# Designing a minibinder against a MarR family transcriptional regulator

The target was a DNA-binding transcriptional regulator of the MarR family.

Target sequence: MAESATAAEPTKRTRISAVSAWESLFRAQVAVMRTLAAEFPTRDISFNEYDVLFNLSRQPNRELRLRDLNKHVLLTQPSVSRLVDRLVARGLVAKCPEPSDARGTVIRLTDTGYDMFRRVAVDHMKTITDRVGGRLTPEELETLAVLCDKLRDAS

Starting minibinder: MSEEDFDALMRFMGLGDRAKETGSDEDLQAAKEAYKRIMREGSPEVREYATQHMKNVMHIMALKQ

In silico complex, binder last:
Amino acid sequence: MAESATAAEPTKRTRISAVSAWESLFRAQVAVMRTLAAEFPTRDISFNEYDVLFNLSRQPNRELRLRDLNKHVLLTQPSVSRLVDRLVARGLVAKCPEPSDARGTVIRLTDTGYDMFRRVAVDHMKTITDRVGGRLTPEELETLAVLCDKLRDAS
Amino acid sequence: MSEEDFDALMRFMGLGDRAKETGSDEDLQAAKEAYKRIMREGSPEVREYATQHMKNVMHIMALKQ
């Protein structure tokens, strides 16, 4: 009977709880992402292409250095450069030399790319609401977001 | 959601995310200004999105104190 959890065991209990919490978070992410990707309207752009446009849209000038875009793309990709090249070919983003470093590349969201992003984003937000919002209370959603942000900051 | 509301929301969310990343009062103030514009001019729907994001921003900023 382990009813008395003393202060001498917080590290062990924290270690065990962390493993369990990580496994739950990972499995939830896998399950939800599978559903979001399956319901994503790929006629316009792929889910991974959308992630690129999303990250650019959040920037003040709708642009990021390519190396910074690599850090912001949350969906794992073998080659962000190939993804970007497809978006350039469609006129949705543009590549420019970095002003301060001729070896660097800046990726900018075009007006056409932003309009595409907006149309797709509105539909995608509805899907997220249905699949994530339907399972959790508003308070649970707020807590989830804060907890995930705390984990990101510790890295 | 209207195009104006969507554009305002994206700008606000980006500024809020920046404030969470940097922890700086300057970035937080920029996010607050964008938030106030949405709360003054936005539809009920976009105001709800902005309110939820601002709660998250303020919570994370408090942790960086």
């Amino acid at each position: 009977m382990a009813e008395s959890a003393t202060a001498a065991e917080p590290t062990k209990r924290t270690r065990i709880s962390a493993v369990s919490a990580w496994e739950s978070l990972f499995r939830a992410q896998v399950a939800v992402m599978r559903t979001l990707a399956a319901e994503f309207p790929t006629r316009d752009i792929s889910f991974n292409e959308y992630d690129v446009l999303f990250n650019l849209s959040r920037q003040p000038n709708r642009e990021l250095r390519l190396r910074d875009l690599n850090k912001h793309v949350l969906l794992t990709q073998p080659s962000v450069s190939r993804l970007v090249d497809r978006l350039v070919a469609r006129g949705l983003v543009a590549k420019c030399p970095e002003p301060s470093d001729a070896r660097g590349t800046v990726i900018r969201l075009t007006d056409t790319g932003y309009d595409m992003f907006r149309r797709v984003a509105v539909d995608h937000m509805k899907t997220i609401t249905d699949r994530v919002g339907g399972r959790l209370t508003p308070e649970e959603l707020e807590t989830l977001a804060v907890l995930c942000d705390k984990l990101r900051d510790a890295s | 959601m209207s195009e104006e509301d969507f554009d305002a929301l994206m700008r606000f969310m980006g500024l809020g995310d920046r404030a969470k990343e940097t922890g700086s009062d300057e970035d937080l103030q920029a996010a607050k200004e964008a938030y106030k514009r949405i709360m003054r001019e936005g539809s009920p729907e976009v105001r709800e999105y902005a309110t939820q994001h601002m709660k998250n921003v303020m919570h994370i900023m408090a942790l960086k104190q």

All structures and binding effects described here were inferred by computation, not observed experimentally.

## Helix 1 and helix 3 contacts

Binding was evaluated for the binder substitutions D7Q+D17Y, which were predicted to hurt it severely. D7 had formed a hydrogen bond with target Y114 and a salt bridge with target R118, while D17 had paired with target R58. The neutral replacements only packed against Y114 and R58, and the bridge from binder E3 to R118 also disappeared. Losing these charge pairs probably outweighed a new backbone hydrogen bond from binder M1.

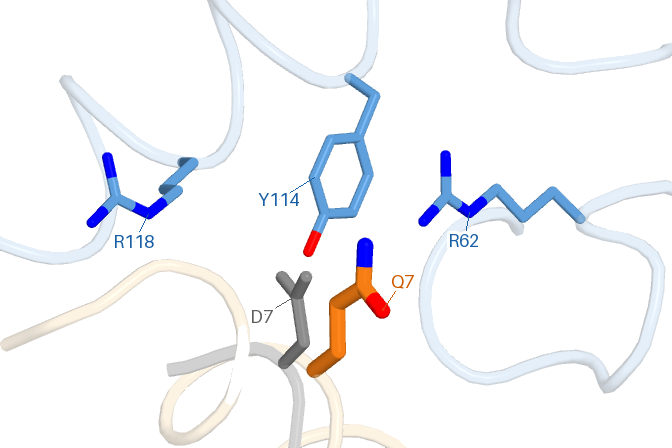
D7Q is shown with target R62, Y114 and R118, with the old side chain gray, the new one orange and target residues blue. In every panel, a dashed line is a polar contact in that particular model; the text follows the consensus of the predictions, so the two can differ.

N56W+H59W, on helix 3, weakened predicted binding. W56 kept a hydrogen bond to target D149 and added packing on A145, and W59 spread from target V146 to E142 and T143. However, binder L63 lost contact with target K150, so the bulky rings may have unsettled the end of the helix.

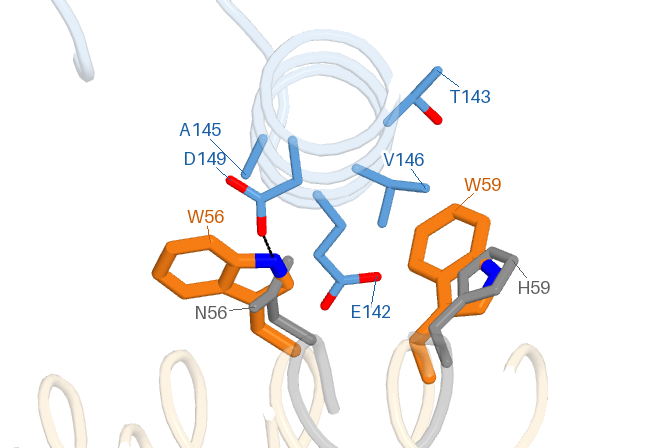
N56W+H59W is shown with target E142, T143, A145, V146 and D149.

M10I+M13Q probably bound more tightly than the starting design, according to the model. M10 had packed only on target F117, whereas I10 also reached S57 and R58. Q13 preserved the packing on R58, although binder F6 lost contact with target Y114. The branched isoleucine may have fitted this surface better, but neither substitution was tested alone. This variant became the current lead.

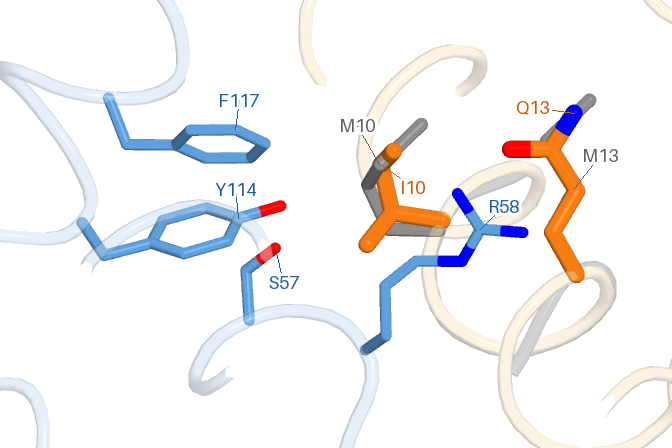
M10I+M13Q is shown with target S57, R58, Y114 and F117.

According to the prediction, F6W+H59M bound far worse than the current lead. F6 had lain against target F117, R118, A121 and V122, and H59 against V146. The variant could not be placed reliably, so crowding by the larger tryptophan was only a possible explanation.

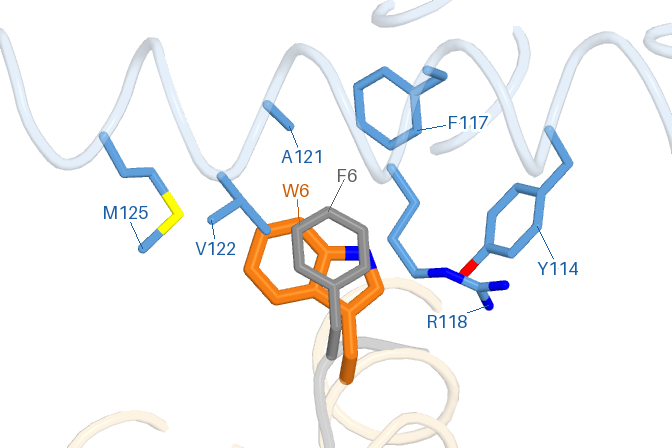
F6W is shown with target Y114, F117, R118, A121, V122 and M125.

In comparison with the current lead, the binder carrying D17Y+H59W showed a large loss of predicted affinity. Y17 again traded the salt bridge to target R58 for packing, and binder Q13 lost its contact with that arginine. W59 packed only on target V146, as histidine had. New contacts between binder Q52 and target E142 apparently did not compensate.

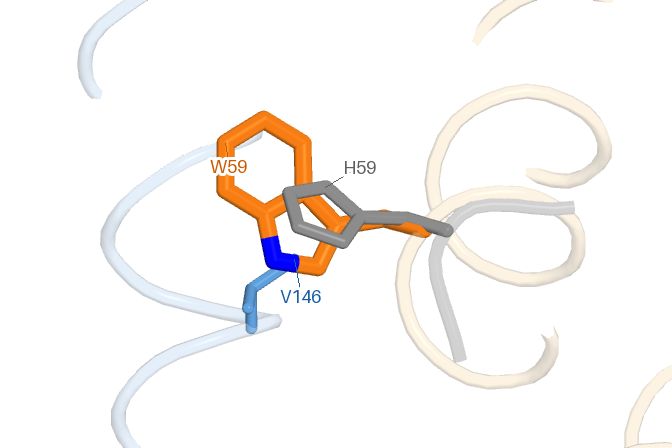
H59W is shown with target V146.

## Helix 1 and the surrounding polar contacts

I10P+R11H appeared to impair binding greatly in the model. I10 had packed on target S57, R58 and F117, while R11 had only grazed P60. No dependable arrangement emerged for the variant. Proline lacks the backbone NH needed for helical hydrogen bonding and may have distorted helix 1.

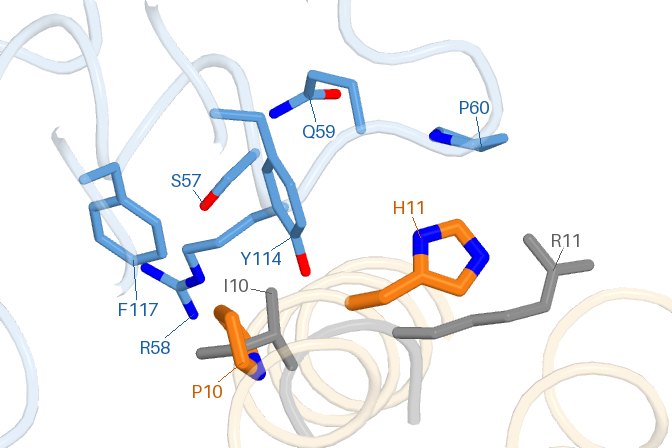
I10P+R11H is shown with target S57, R58, Q59, P60, Y114 and F117.

Binding was next evaluated for D17Q+K55H, which was predicted to hurt it. H55 added a hydrogen bond to the existing packing on target E142, and binder Y49 gained one to target T129. Yet Q17 scarcely reached target R58, and Q13 no longer packed there. A neutral amide seemed a poor substitute for the acid opposite this arginine.

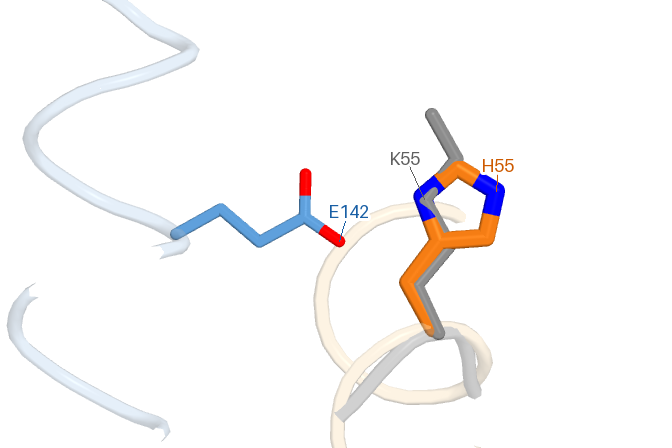
K55H is shown with target E142.

D7E+I10Y sharply weakened predicted binding and left the binder's position uncertain. Glutamate retained the charge of D7 but added a methylene, which may have spoiled its fit to target Y114 and R118. Tyrosine may also have been too large for the space I10 had occupied beside target F117.

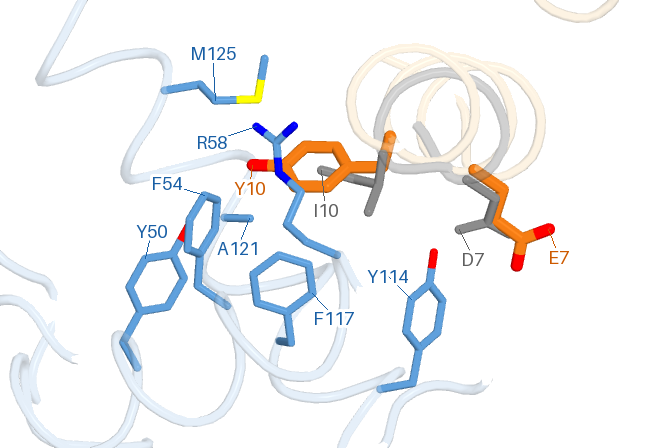
D7E+I10Y is shown with target Y50, F54, R58, Y114, F117, A121 and M125.

E3Y+D7A was probably much looser than the current lead, and the calculation found no convincing placement for it. Both original acids had formed salt bridges with target R118. Neither replacement could do so, nor could alanine hydrogen-bond to target Y114, which plausibly explained the loss.

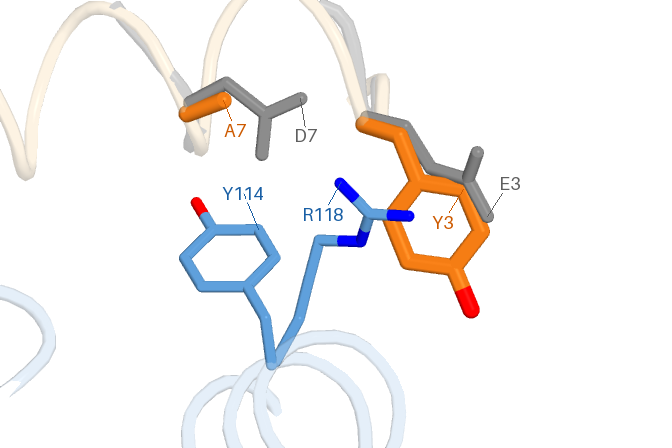
E3Y+D7A, laid onto the earlier design's pose, is shown with target Y114 and R118.

According to the prediction, F6W+D7I bound far worse than the current lead. It enlarged the ring lying against target A121 and V122 while removing the carboxylate that had engaged Y114 and R118. Without a trustworthy model of the complex, the two effects could not be separated.

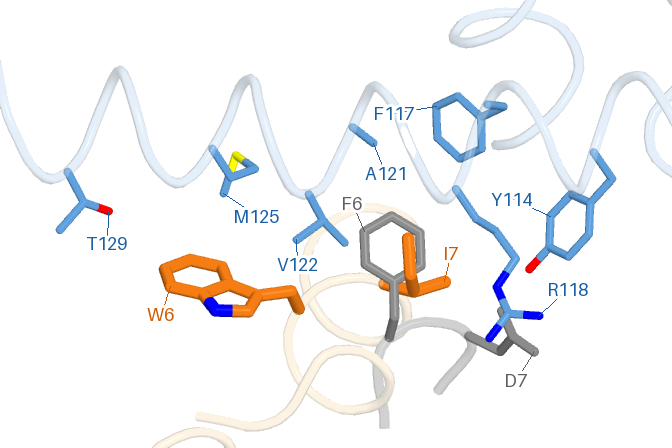
F6W+D7I is shown with target Y114, F117, R118, A121, V122, M125 and T129.

The binder carrying F6Y+D7E showed a steep fall in computed affinity, again with its position unresolved. Both substitutions were conservative, adding a hydroxyl near target A121 and V122 and lengthening the acid that had faced R118. The result suggested that at least one of these sites demanded a close fit.

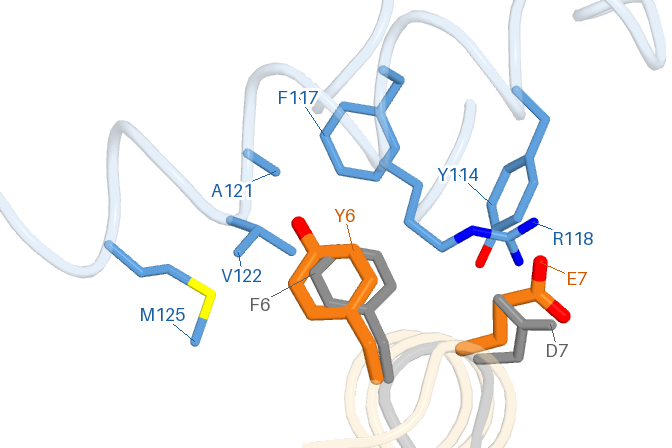
F6Y+D7E, laid onto the earlier design's pose, is shown with target Y114, F117, R118, A121, V122 and M125.

I10L+D17G appeared to impair modelled binding severely. L10 kept target S57 and F117 but exchanged R58 for Y114. G17 abolished the salt bridge to R58, and binder Q13 swapped its packing there for a backbone hydrogen bond. The weaker hold on R58, perhaps compounded by glycine's low helix propensity, was a likely cause.

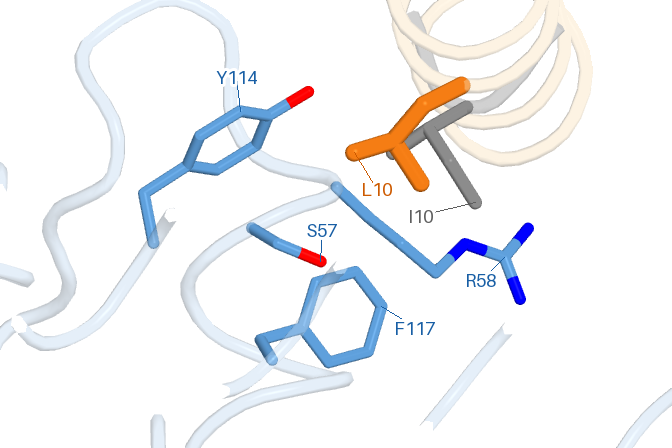
I10L is shown with target S57, R58, Y114 and F117.

## The faces opposite target R118 and D149

Binding was evaluated for E3M+Y49R, which was predicted to hurt it. M3 still packed on target R118 but could not form the salt bridge. R49 made only marginal contact with target M125, on which the tyrosine had rested. The variant thus gave up both a charge pair and a nonpolar contact.

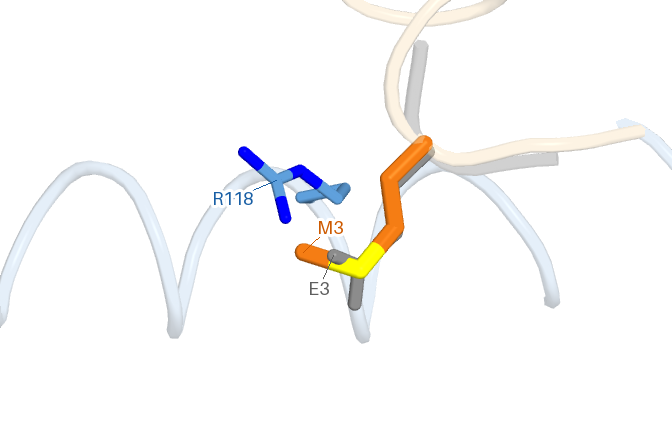
E3M is shown with target R118.

H53Y+N56L strengthened predicted binding. N56 had hydrogen-bonded to target D149, whereas L56 packed on A145, V146 and D149, and binder I10 gained contact with target Y114. Y53, like the histidine, hardly touched target R58. Leucine's fit to the nonpolar patch was therefore the likelier explanation, although it was not isolated. This variant became the current lead.

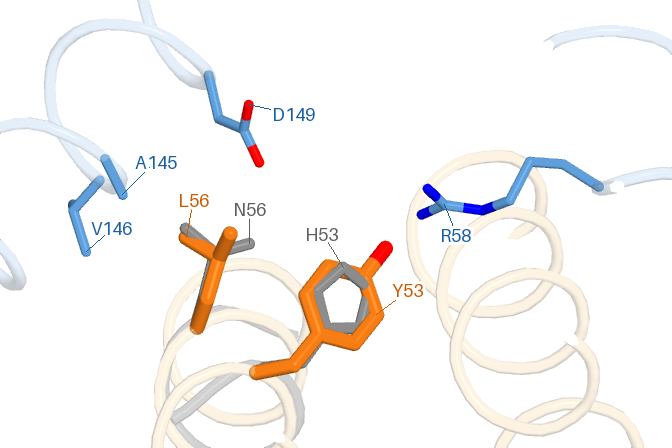
H53Y+N56L is shown with target R58, A145, V146 and D149.

E3R+K55I was probably looser than the current lead in the model. R3 found a salt bridge with target D115 but put a positive charge beside R118, which also lost its bridge to binder D7. I55 packed on target E142, which lysine had only brushed, while L56 lost contact with D149. The disrupted charge pairs at R118 seemed to outweigh the gains.

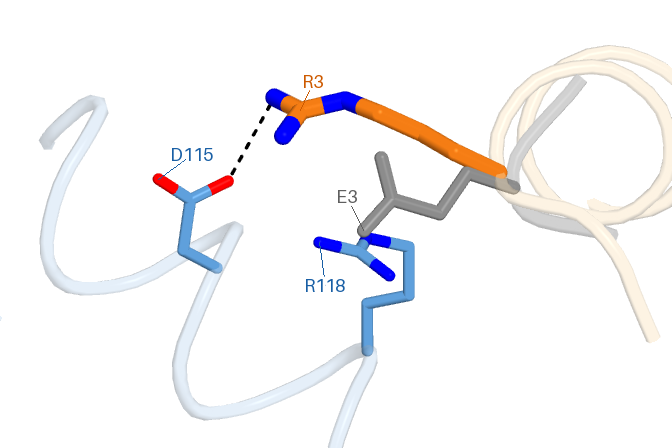
E3R is shown with target D115 and R118.

According to the prediction, I10E+D17R bound far worse than the current lead and adopted a different orientation. E10 held no stable target contact, and R17 lay near the like-charged target R152. Putting an acid at a nonpolar contact and reversing the charge opposite target R58 probably disfavored the original arrangement.

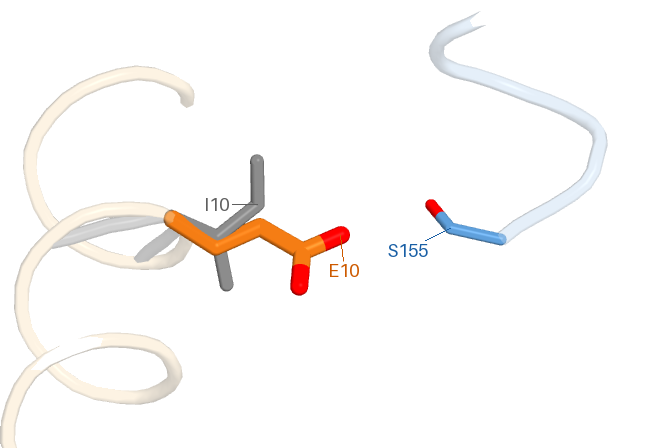
I10E is shown with target S155, with the old binder laid onto the new pose.

In comparison with the current lead, the binder carrying K20Y+L56W showed a large loss of predicted affinity. K20 had formed a salt bridge with target D149, despite the nearby positive R152, whereas Y20 only skimmed D149 and D153. W56 kept A145 and D149 but lost V146, and binder K64 lost its bridge to target D153. Both charge pairing and packing appeared to suffer.

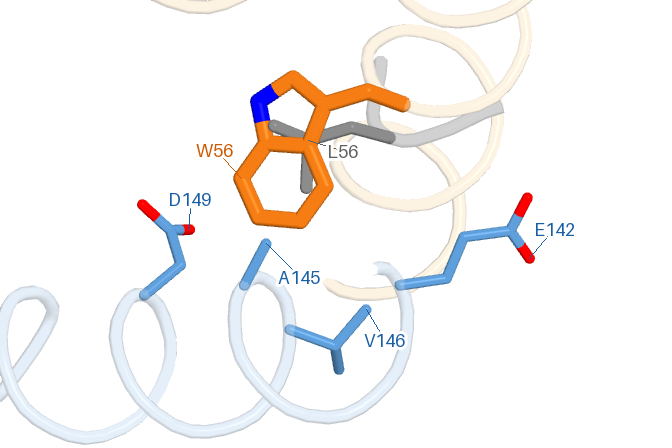
L56W is shown with target E142, A145, V146 and D149.

F6W+K55I appeared to impair binding greatly, and the modelled binder shifted position. F6 had packed on target F117, R118, A121, V122 and M125, but W6 made no lasting contact. I55 moved from the vicinity of target E142 to F40, F47 and H124. All variants containing F6W had fared very poorly, suggesting that tryptophan did not fit here.

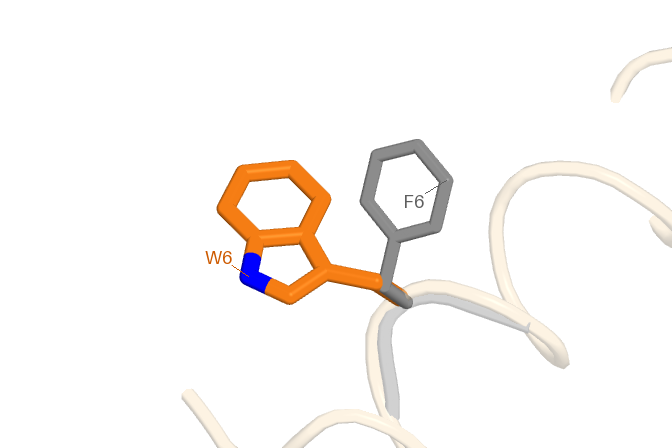
F6W is shown with the old binder laid onto the new pose, with no target residue close enough to be drawn.

## What the target wants from a binder

The best design carried M10I+M13Q+H53Y+N56L. It was predicted to bind far better than the starting design, with a confidently modelled interface.

Final sequence: MSEEDFDALIRFQGLGDRAKETGSDEDLQAAKEAYKRIMREGSPEVREYATQYMKLVMHIMALKQ

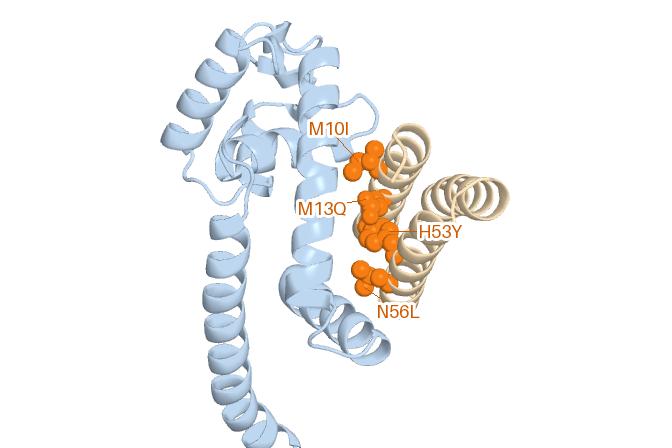
The whole final complex is shown with the target pale blue, the binder pale orange and side chains that differ from the start as orange spheres.

On binder helix 1, the predictions favored phenylalanine at position 6 against target F117, A121 and V122, and isoleucine at 10 between target R58 and F117, accompanied by Q13. They also favored acids facing the target's arginines, with E3 and D7 at R118 and D17 at R58. Binder K20 supplied the positive partner for target D149.

On helix 3, they favored leucine at 56 against target A145 and V146, and retention of Y49 on target M125 and H59 on V146. Binder I60, L63 and K64 completed the contacts with target D149, K150 and D153, although these positions were never varied.

The predictions argued against removing or reversing the paired charges, lengthening D7, enlarging F6, placing proline, tyrosine or an acid at 10, and using tryptophan at 56 or 59. Because substitutions were always tested in pairs, these preferences remained inferences. Overall, the models favored closely fitting nonpolar side chains flanked by intact salt bridges.